User: What surface does the binder cover on this target, the organic solvent tolerance ABC transporter substrate-binding protein from Nitrospirota?

Target: MAVVKATLSDVFAILDNSKLQESEKRRRVEKIVATRFDYREMSKRTLASHWRGLTDPEQTKFVESFKVFLSDRYAGKIGDYAGEKVEYLGERMEGDYAEIRTKLVSSKTNYPLDYRLIKKEGKWYAYDLVVDGVSLVKNYRSQFDRIIRADSYDELVRRMTNRTLAEEQKAK

Starting binder: SSPLRRLLRFLFDFNYPFAEDMADSDDEDERFLAEAYANLDNMSEEELRAVLEAMRRMDARDSFYNSYDDDQ

The two are predicted to dock like this:
């Protein structure tokens, strides 16, 4: 709970700071998220059995591509932030796994936002986000599996790269 | 726009980066989501609820796989 609360508090403090331009908010939020999210664990769970078929260099490249891909997508939402607050609902722990349950609330918004965490070397890292019961990892797993089975792993990486480039062009 | 429409816009933008490819899926829920993505701004509140329920149904169907590991 404490590390998630501290991380969320830091993120929302950045988002609430009217003196920061959106590009600076994006940079600071991305830095915080990178220290608390285990993108390798997310990638492993998202690719599932396809992960085991990758070489070490391919795994490293996918993790970096996926990190950039996700970062660009949530960065596009920073401008949509409208002062929502986070209510902490509870937590559960089971071995090296934990789930932190929250609710995102404003006059216009009220939906569950849960975090799934894994403990590695004594520290907790997030590896999944669940928005109103819809898991990010599960959704990406299904879509990635479809692309890989229909075409190839290389096609998945190409399409992720194309989406990243498209998002960066819109930001200009 | 309605709170539910905003939630679904976020989910489509963030959780379904390749929603257009679902139009060719064998899964009826995936085909429904692809159509909903293209028409989200024109949907009624009842239709929006149906979209969210479809997303939850698809997520629940994958419940046999542990989100911590795909073959436990």
């Amino acid at each position: 709970m404490a590390v998630v609360k501290a991380t969320l508090s830091d993120v929302f403090a950045i988002l609430d700071n009217s003196k920061l331009q959106e590009s600076e908010k994006r940079r600071r939020v991305e830095k915080i998220v990178a220290t608390r999210f285990d993108y390798r664990e997310m990638s492993k769970r998202t690719l599932a059995s396809h992960w085991r078929g990758l070489t070490d260099p391919e795994q490293t490249k996918f993790v970096e591509s996926f990190k950039v891909f996700l970062s660009d997508r949530y960065a596009g939402k920073i401008g949509d932030y409208a002062g929502e607050k986070v209510e902490y609902l509870g937590e559960r722990m089971e071995g090296d796994y934990a789930e932190i349950r929250t609710k995102l609330v404003s006059s216009k918004t009220n939906y569950p936002l849960d975090y799934r965490l894994i403990k590695k070397e004594g520290k907790w890292y997030a590896y999944d986000l669940v928005v109103d019961g819809v898991s990010l990892v599960k959704n990406y797993r299904s879509q990635f599996d479809r692309i890989i089975r229909a075409d190839s792993y290389d096609e998945l990486v190409r399409r992720m790269t194309n989406r990243t480039l498209a998002e960066e062009q819109k930001a200009k | 726009s309605s709170p539910l429409r905003r939630l679904l816009r976020f989910l489509f933008d963030f959780n379904y980066p390749f929603a257009e490819d679902m139009a060719d899926s064998d899964d009826e829920d995936e085909r429904f989501l692809a159509e909903a993505y293209a028409n989200l701004d024109n949907m009624s509140e009842e239709e929006l609820r149906a979209v969210l329920e479809a997303m939850r149904r698809m997520d629940a169907r994958d419940s046999f796989y542990n989100s911590y590991d795909d073959d436990q």

Reply: It covers a largely hydrophobic patch formed by target helices and a neighbouring strand and loop, bordered by arginines and lysines. The binder's first helix and the loop after it lie across the patch, and its fourth helix meets the edge. All structures and outcomes here are a model's predictions, not laboratory measurements.

User: One variant changes binder Arg6 to Met, Tyr16 to Leu, Phe18 to Tyr and Asp70 to Ser. Tyr16 hydrogen-bonds to target Asn139, and Phe18 nestles among target Phe69, Phe144, Ile147 and Met160. The other two contribute little contact. What happens?

Reply: Predicted affinity decreases, and the binder has no reliable placement. A hydroxyl at position 18 may suit those greasy surroundings poorly, but the simultaneous changes prevent assigning blame.

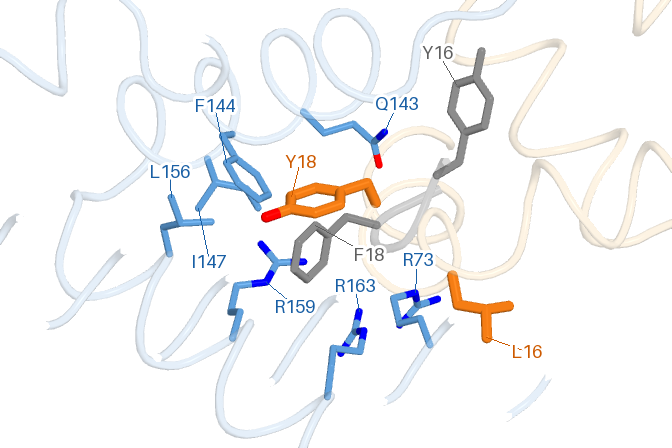
Phe18 to Tyr and Tyr16 to Leu are overlaid on the earlier pose near target Gln143, Phe144 and Ile147, with old side chains gray, new ones orange and target residues blue. Here and below, any dashes link polar atoms that lie close in one sampled model; the discussion ignores those that don't recur across predictions.

User: What about Leu11 to Tyr, Phe14 to Trp, Phe18 to Leu and Ala19 to Phe? Leu11 rests on target Val131 and Val134, Phe14 meets target Arg73, Tyr74 and Leu136, and Ala19 grazes target Gln143.

Reply: This variant is predicted to bind worse, again without a dependable pose. Larger side chains might crowd the interface, while leucine might underfill Phe18's site.

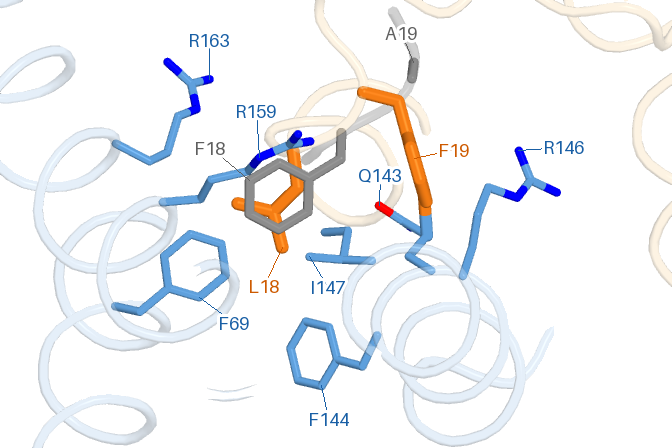
Phe18 to Leu and Ala19 to Phe appear with target Phe69, Gln143, Phe144 and Ile147.

User: And Phe18 to Ser alone, replacing the ring in that hydrophobic cluster?

Reply: The change is predicted to be harmful, leaving the binding position uncertain. This isolates Phe18 and suggests it is an anchor that a small polar residue cannot replace.

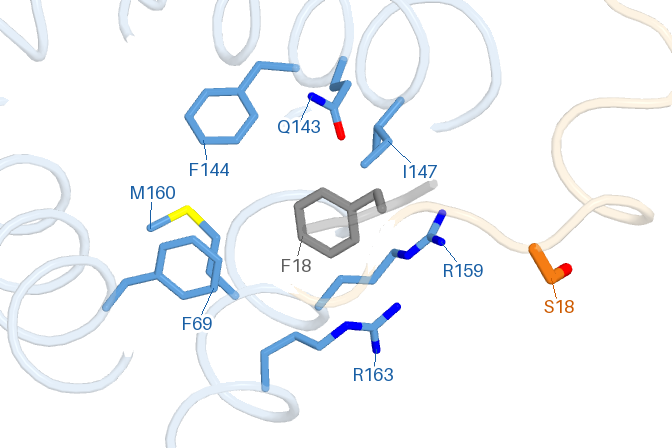
Phe18 to Ser is overlaid on the earlier pose among target Phe69, Phe144, Ile147 and Met160.

User: How does Asn66 to Gln fare? This binder loop residue only brushes target Arg141.

Reply: Predicted affinity is essentially unchanged. Glutamine skims target Lys138 instead, so neither amide seems to contribute much. The starting binder remains the best design so far.

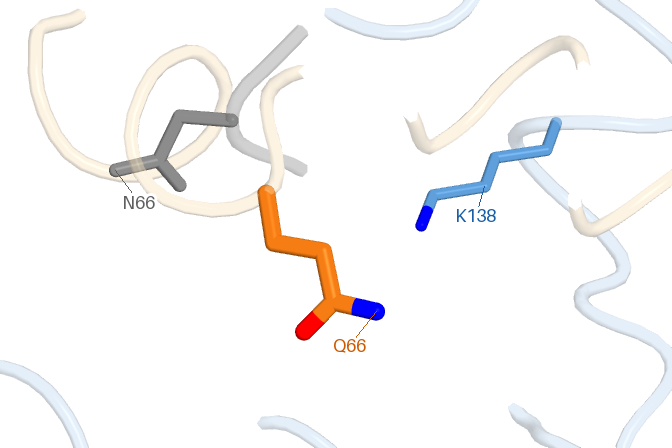
Asn66 to Gln is shown beside target Lys138.

User: Consider Asn15 to His, Tyr16 to Leu and Phe64 to Tyr. Asn15 touches target Leu136, both it and Tyr16 hydrogen-bond to target Asn139, and Phe64 has no lasting contact.

Reply: Predicted affinity increases, making this the best design so far. His15 lies against target Val131, Val134 and Leu136 and hydrogen-bonds to the Val134 backbone. Leu16 still contacts target Asn139 and Gln143, while Tyr64 hardly reaches the target. Wider hydrophobic coverage at position 15 may outweigh the lost bonds to Asn139, though no change is tested alone.

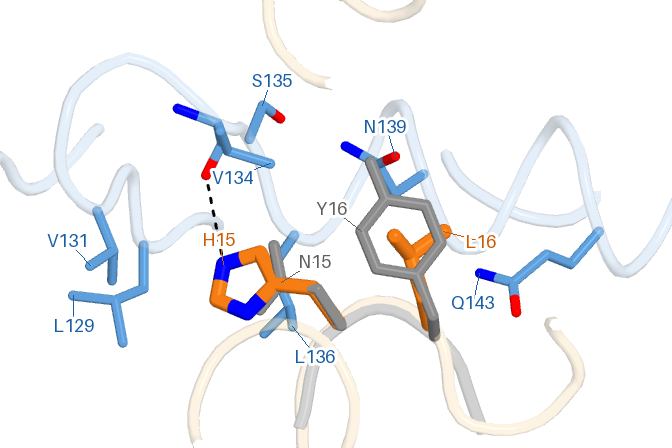
Asn15 to His and Tyr16 to Leu are drawn with target Val131, Val134, Leu136, Asn139 and Gln143.

User: What does Ser67 to Gly do? That loop serine just grazes target Arg45.

Reply: It is predicted to be harmless but no help. Glycine makes no persistent contact, and there was little to lose, so serine stays.

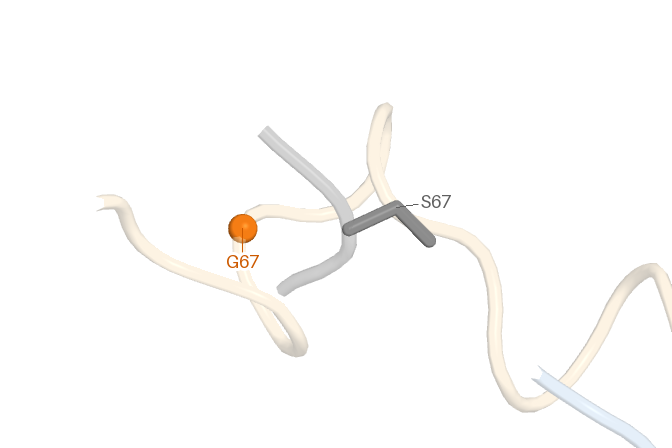
Ser67 to Gly is shown with the old binder overlaid on the new pose and no target residue near enough to draw.

User: And Asp62 to Tyr? This loop aspartate forms a salt bridge with target Arg141 and a backbone hydrogen bond with target Lys138.

Reply: Tyrosine is predicted to strengthen binding and is carried forward. It gives up those interactions and settles against target Ser142. A broad ring covering the helix surface may be worth more than a salt bridge competing with water.

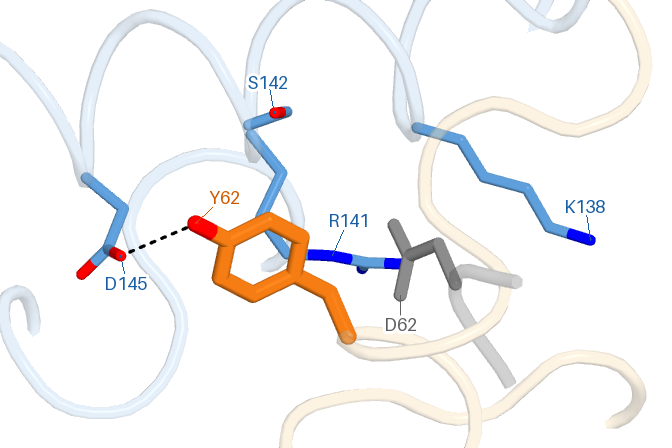
Asp62 to Tyr appears near target Lys138, Arg141 and Ser142.

User: Met55, in the binder's fourth helix, leans on target Val134. What about Met55 to Trp?

Reply: Predicted binding stays about level. Tryptophan keeps that contact and adds a hydrogen bond to target Asn139, while binder Phe18 loses contact with target Gln143. The change is not kept.

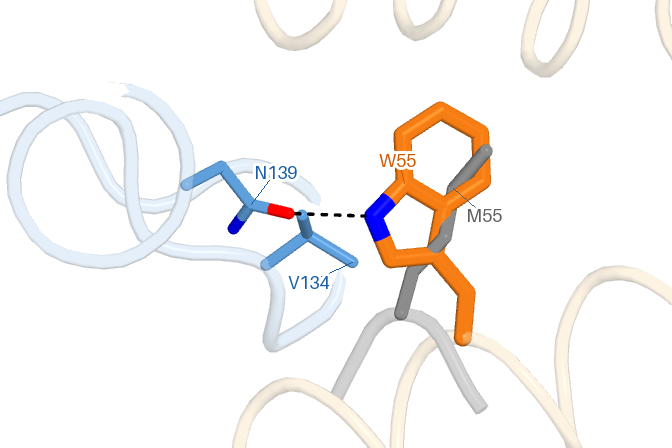
Met55 to Trp is shown with target Val134 and Asn139.

User: Then Met55 to Leu, at that same Val134 contact?

Reply: This too is predicted to be neutral, although leucine scarcely reaches the valine. Position 55 apparently tolerates quite different hydrophobic shapes, and methionine stays.

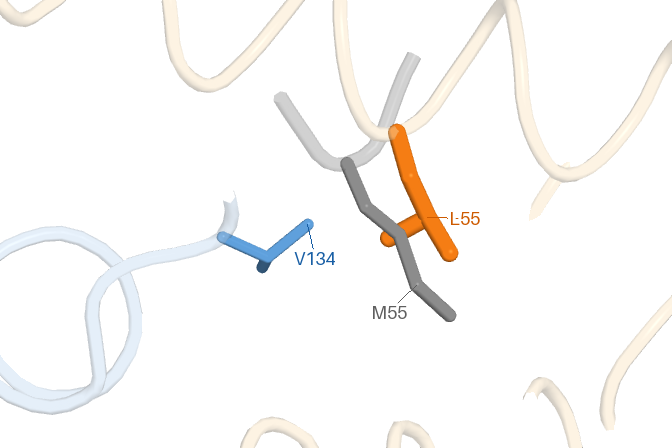
Met55 to Leu is drawn beside target Val134.

User: How about Leu16 to Ala? The leucine sits against target Asn139 and Gln143.

Reply: Predicted affinity decreases sharply. Alanine loses Asn139 and only just reaches Gln143. Even against polar residues, a side chain's bulk can supply useful packing, which is probably what goes missing here.

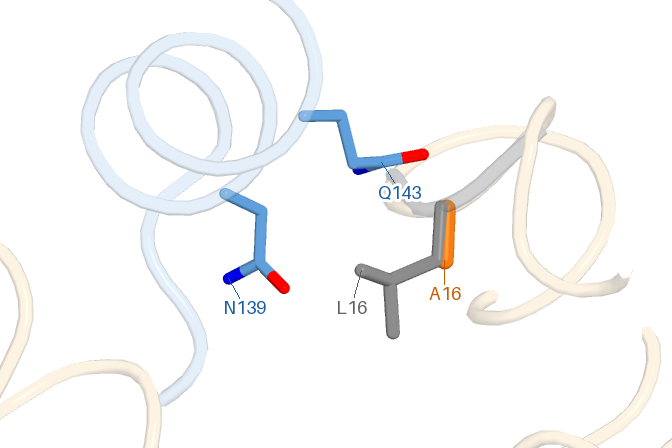
Leu16 to Ala is shown with target Asn139 and Gln143.

User: What of Arg56 to Gln? From the fourth helix, the arginine makes a salt bridge with target Asp132, hydrogen-bonds to its backbone and touches target Gly133.

Reply: Glutamine is predicted to be helpful and joins the best design so far. It retains the backbone bond without the salt bridge, and binder Tyr62 gains contact with target Asn139 and a hydrogen bond to target Ser142. Perhaps the shorter, neutral side chain lets this region seat more comfortably.

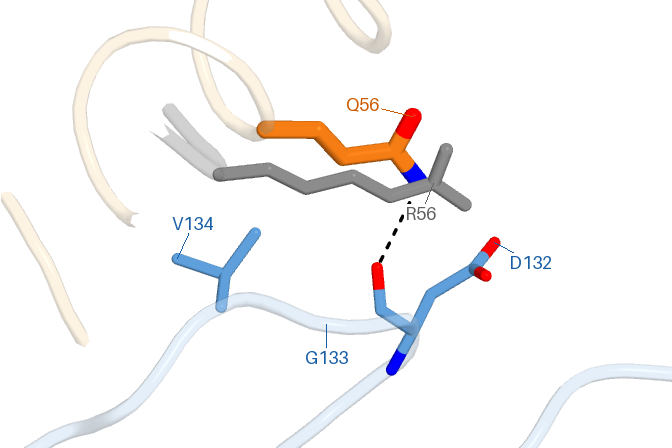
Arg56 to Gln appears beside target Asp132, Gly133 and Val134.

User: Take His15 to Lys, Phe18 to Val and Ser63 to Gln together. His15 covers target Val131 and Val134 through Leu136, Phe18 contacts target Phe69 and Ile147, and Ser63 brushes target Lys138.

Reply: The variant is predicted to bind far worse, with no trustworthy pose. Shrinking Phe18 is a plausible cause, given the serine result, and a charge at position 15 may also suit its hydrophobic neighbours badly.

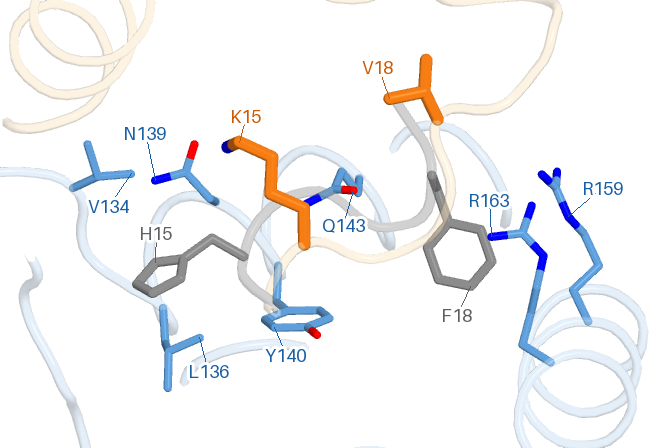
His15 to Lys and Phe18 to Val are overlaid on the earlier pose near target Val134, Leu136, Gln143 and Arg163.

User: What about Phe10 to His, Phe14 to Tyr, Ser25 to Phe and Tyr62 to Phe? On the target, Phe10 touches Lys77, Phe14 meets Leu70, Arg73, Tyr74 and Leu136, Ser25 grazes Arg146, and Tyr62 hydrogen-bonds to Ser142.

Reply: Together they are predicted to weaken binding greatly, and the binder shifts. His10 hardly reaches target Lys77, Tyr14 loses both target leucines, and Phe25 and Phe62 lie against target Arg146. Adding polarity to the first helix's hydrophobic face may be costly, as may removing Tyr62's hydroxyl, but the effects cannot be separated.

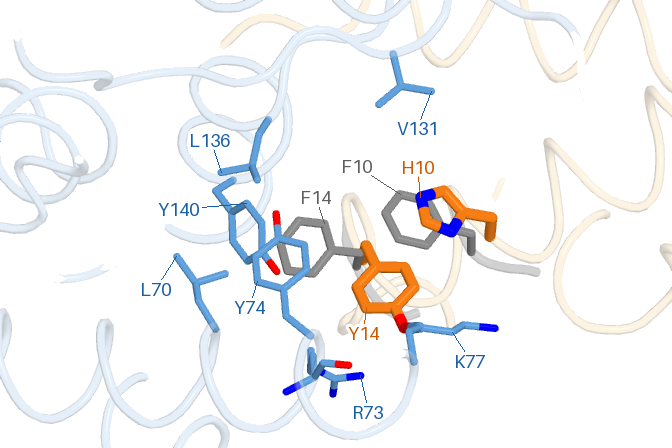
Phe14 to Tyr and Phe10 to His are drawn with target Leu70, Arg73, Tyr74, Lys77 and Leu136.

User: What does Ser67 to Gly do in the current design, where the serine has no stable target contact?

Reply: Here predicted affinity decreases. Glycine makes no contact either, but binder Asp59 loses its salt bridge to target Lys138, and binder Tyr62 loses its Asn139 contact and Ser142 hydrogen bond. Extra loop flexibility might unsettle them, although the earlier neutral result suggests any such effect depends on the surrounding sequence.

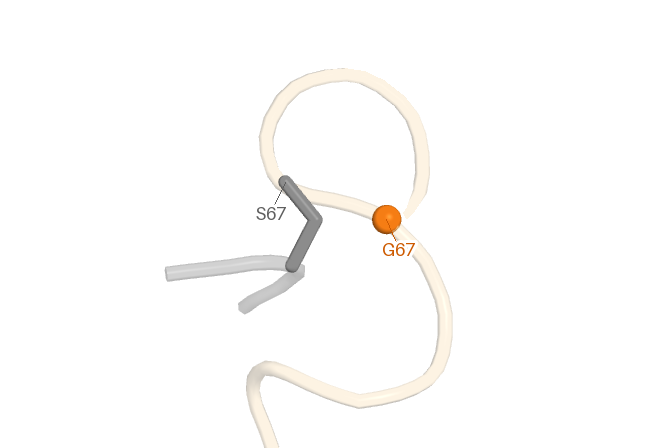
Ser67 to Gly is shown with no target residue close enough to draw.

User: And Phe14 to Met, Pro17 to Ala and Asp59 to Glu? Phe14 has the contacts just described, Pro17 rests on target Phe69 and Tyr140, and Asp59 bonds to target Ser135, Lys138 and Asn139.

Reply: This combination is predicted to be harmful, and the pose moves. Met14 loses target Leu70 and Leu136, Ala17 keeps proline's contacts, and Glu59 forms salt bridges with target Arg116 and Lys138 but drops the hydrogen bonds. Poorer filling at position 14 or a less rigid loop could be responsible.

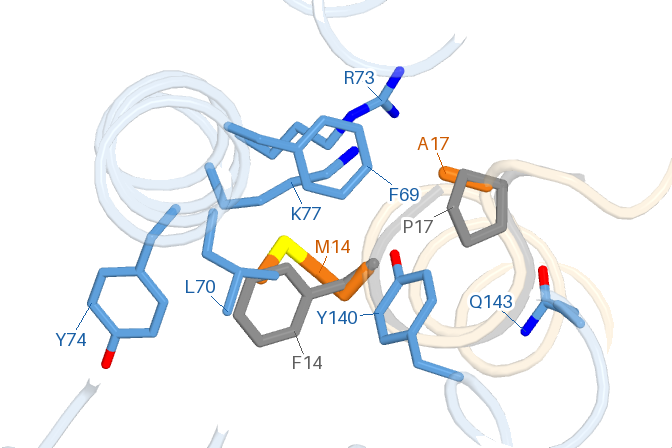
Phe14 to Met and Pro17 to Ala appear with target Phe69, Leu70, Tyr74 and Tyr140.

User: How do His15 to Phe, Met22 to Tyr, Glu46 to Ala and Ser67 to Gly fare? His15 hydrogen-bonds to the target's Val134 backbone, Met22 skims target Gln143 and Arg146, and the others make no regular contact.

Reply: The variant is predicted to bind better, and all these changes are kept. Phe15 gives up that hydrogen bond but extends the hydrophobic contact to target Leu129. Tyr22, in the second helix, lies on target Gln143 and Arg146 and hydrogen-bonds to target Ser142. The rings are the likeliest contributors, since Ala46 and Gly67 remain off the interface, but neither is isolated.

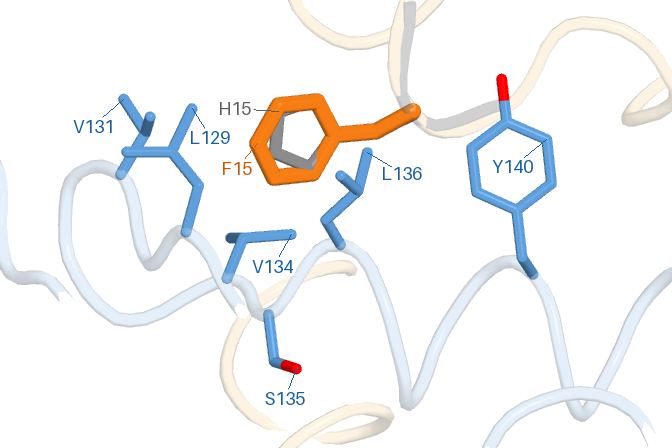
His15 to Phe is shown among target Leu129, Val131, Val134 and Leu136.

User: Which design is best overall?

Reply: That variant, which has a confidently modelled interface and is predicted to bind far better than the starting binder.

Final binder: SSPLRRLLRFLFDFFLPFAEDYADSDDEDERFLAEAYANLDNMSEAELRAVLEAMQRMDARYSYYNGYDDDQ

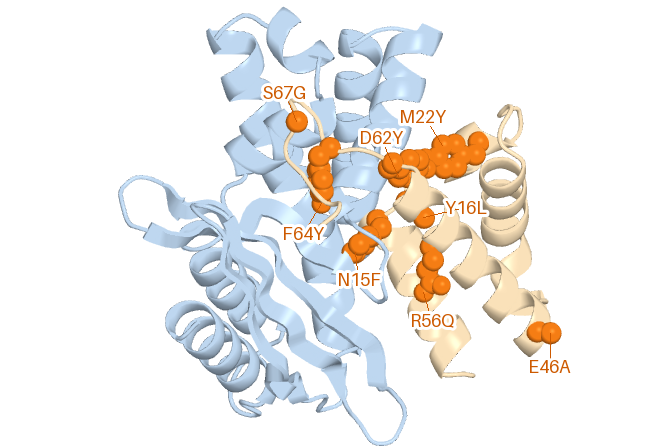
The whole final complex shows the target in pale blue, the binder in pale orange and side chains differing from the start as orange spheres.

User: So what does this target want from a binder?

Reply: The predictions favor a hydrophobic core at binder positions 14 to 18. The firmest evidence supports Phe18, against target Phe69, Phe144 and Ile147, and a side chain with leucine's bulk at 16, over target Asn139 and Gln143. Grouped changes also point to Phe14 by target Leu70 and Leu136, and a ring at 15 by target Val131 and Val134.

Around that core, they favor tyrosine at 62, and possibly 22, near target Ser142, and glutamine over arginine at 56. Binder Asp13, Glu20, Asp21, Asp24 and Asp59 pair with the target's positive rim, though none is tested alone. Positions 55 and 66 appear tolerant.

The predictions argue against shrinking position 16 or 18 and, less conclusively, against replacing Phe14 or putting a charge at 15. They also caution against judging a change by its salt bridges or hydrogen bonds alone.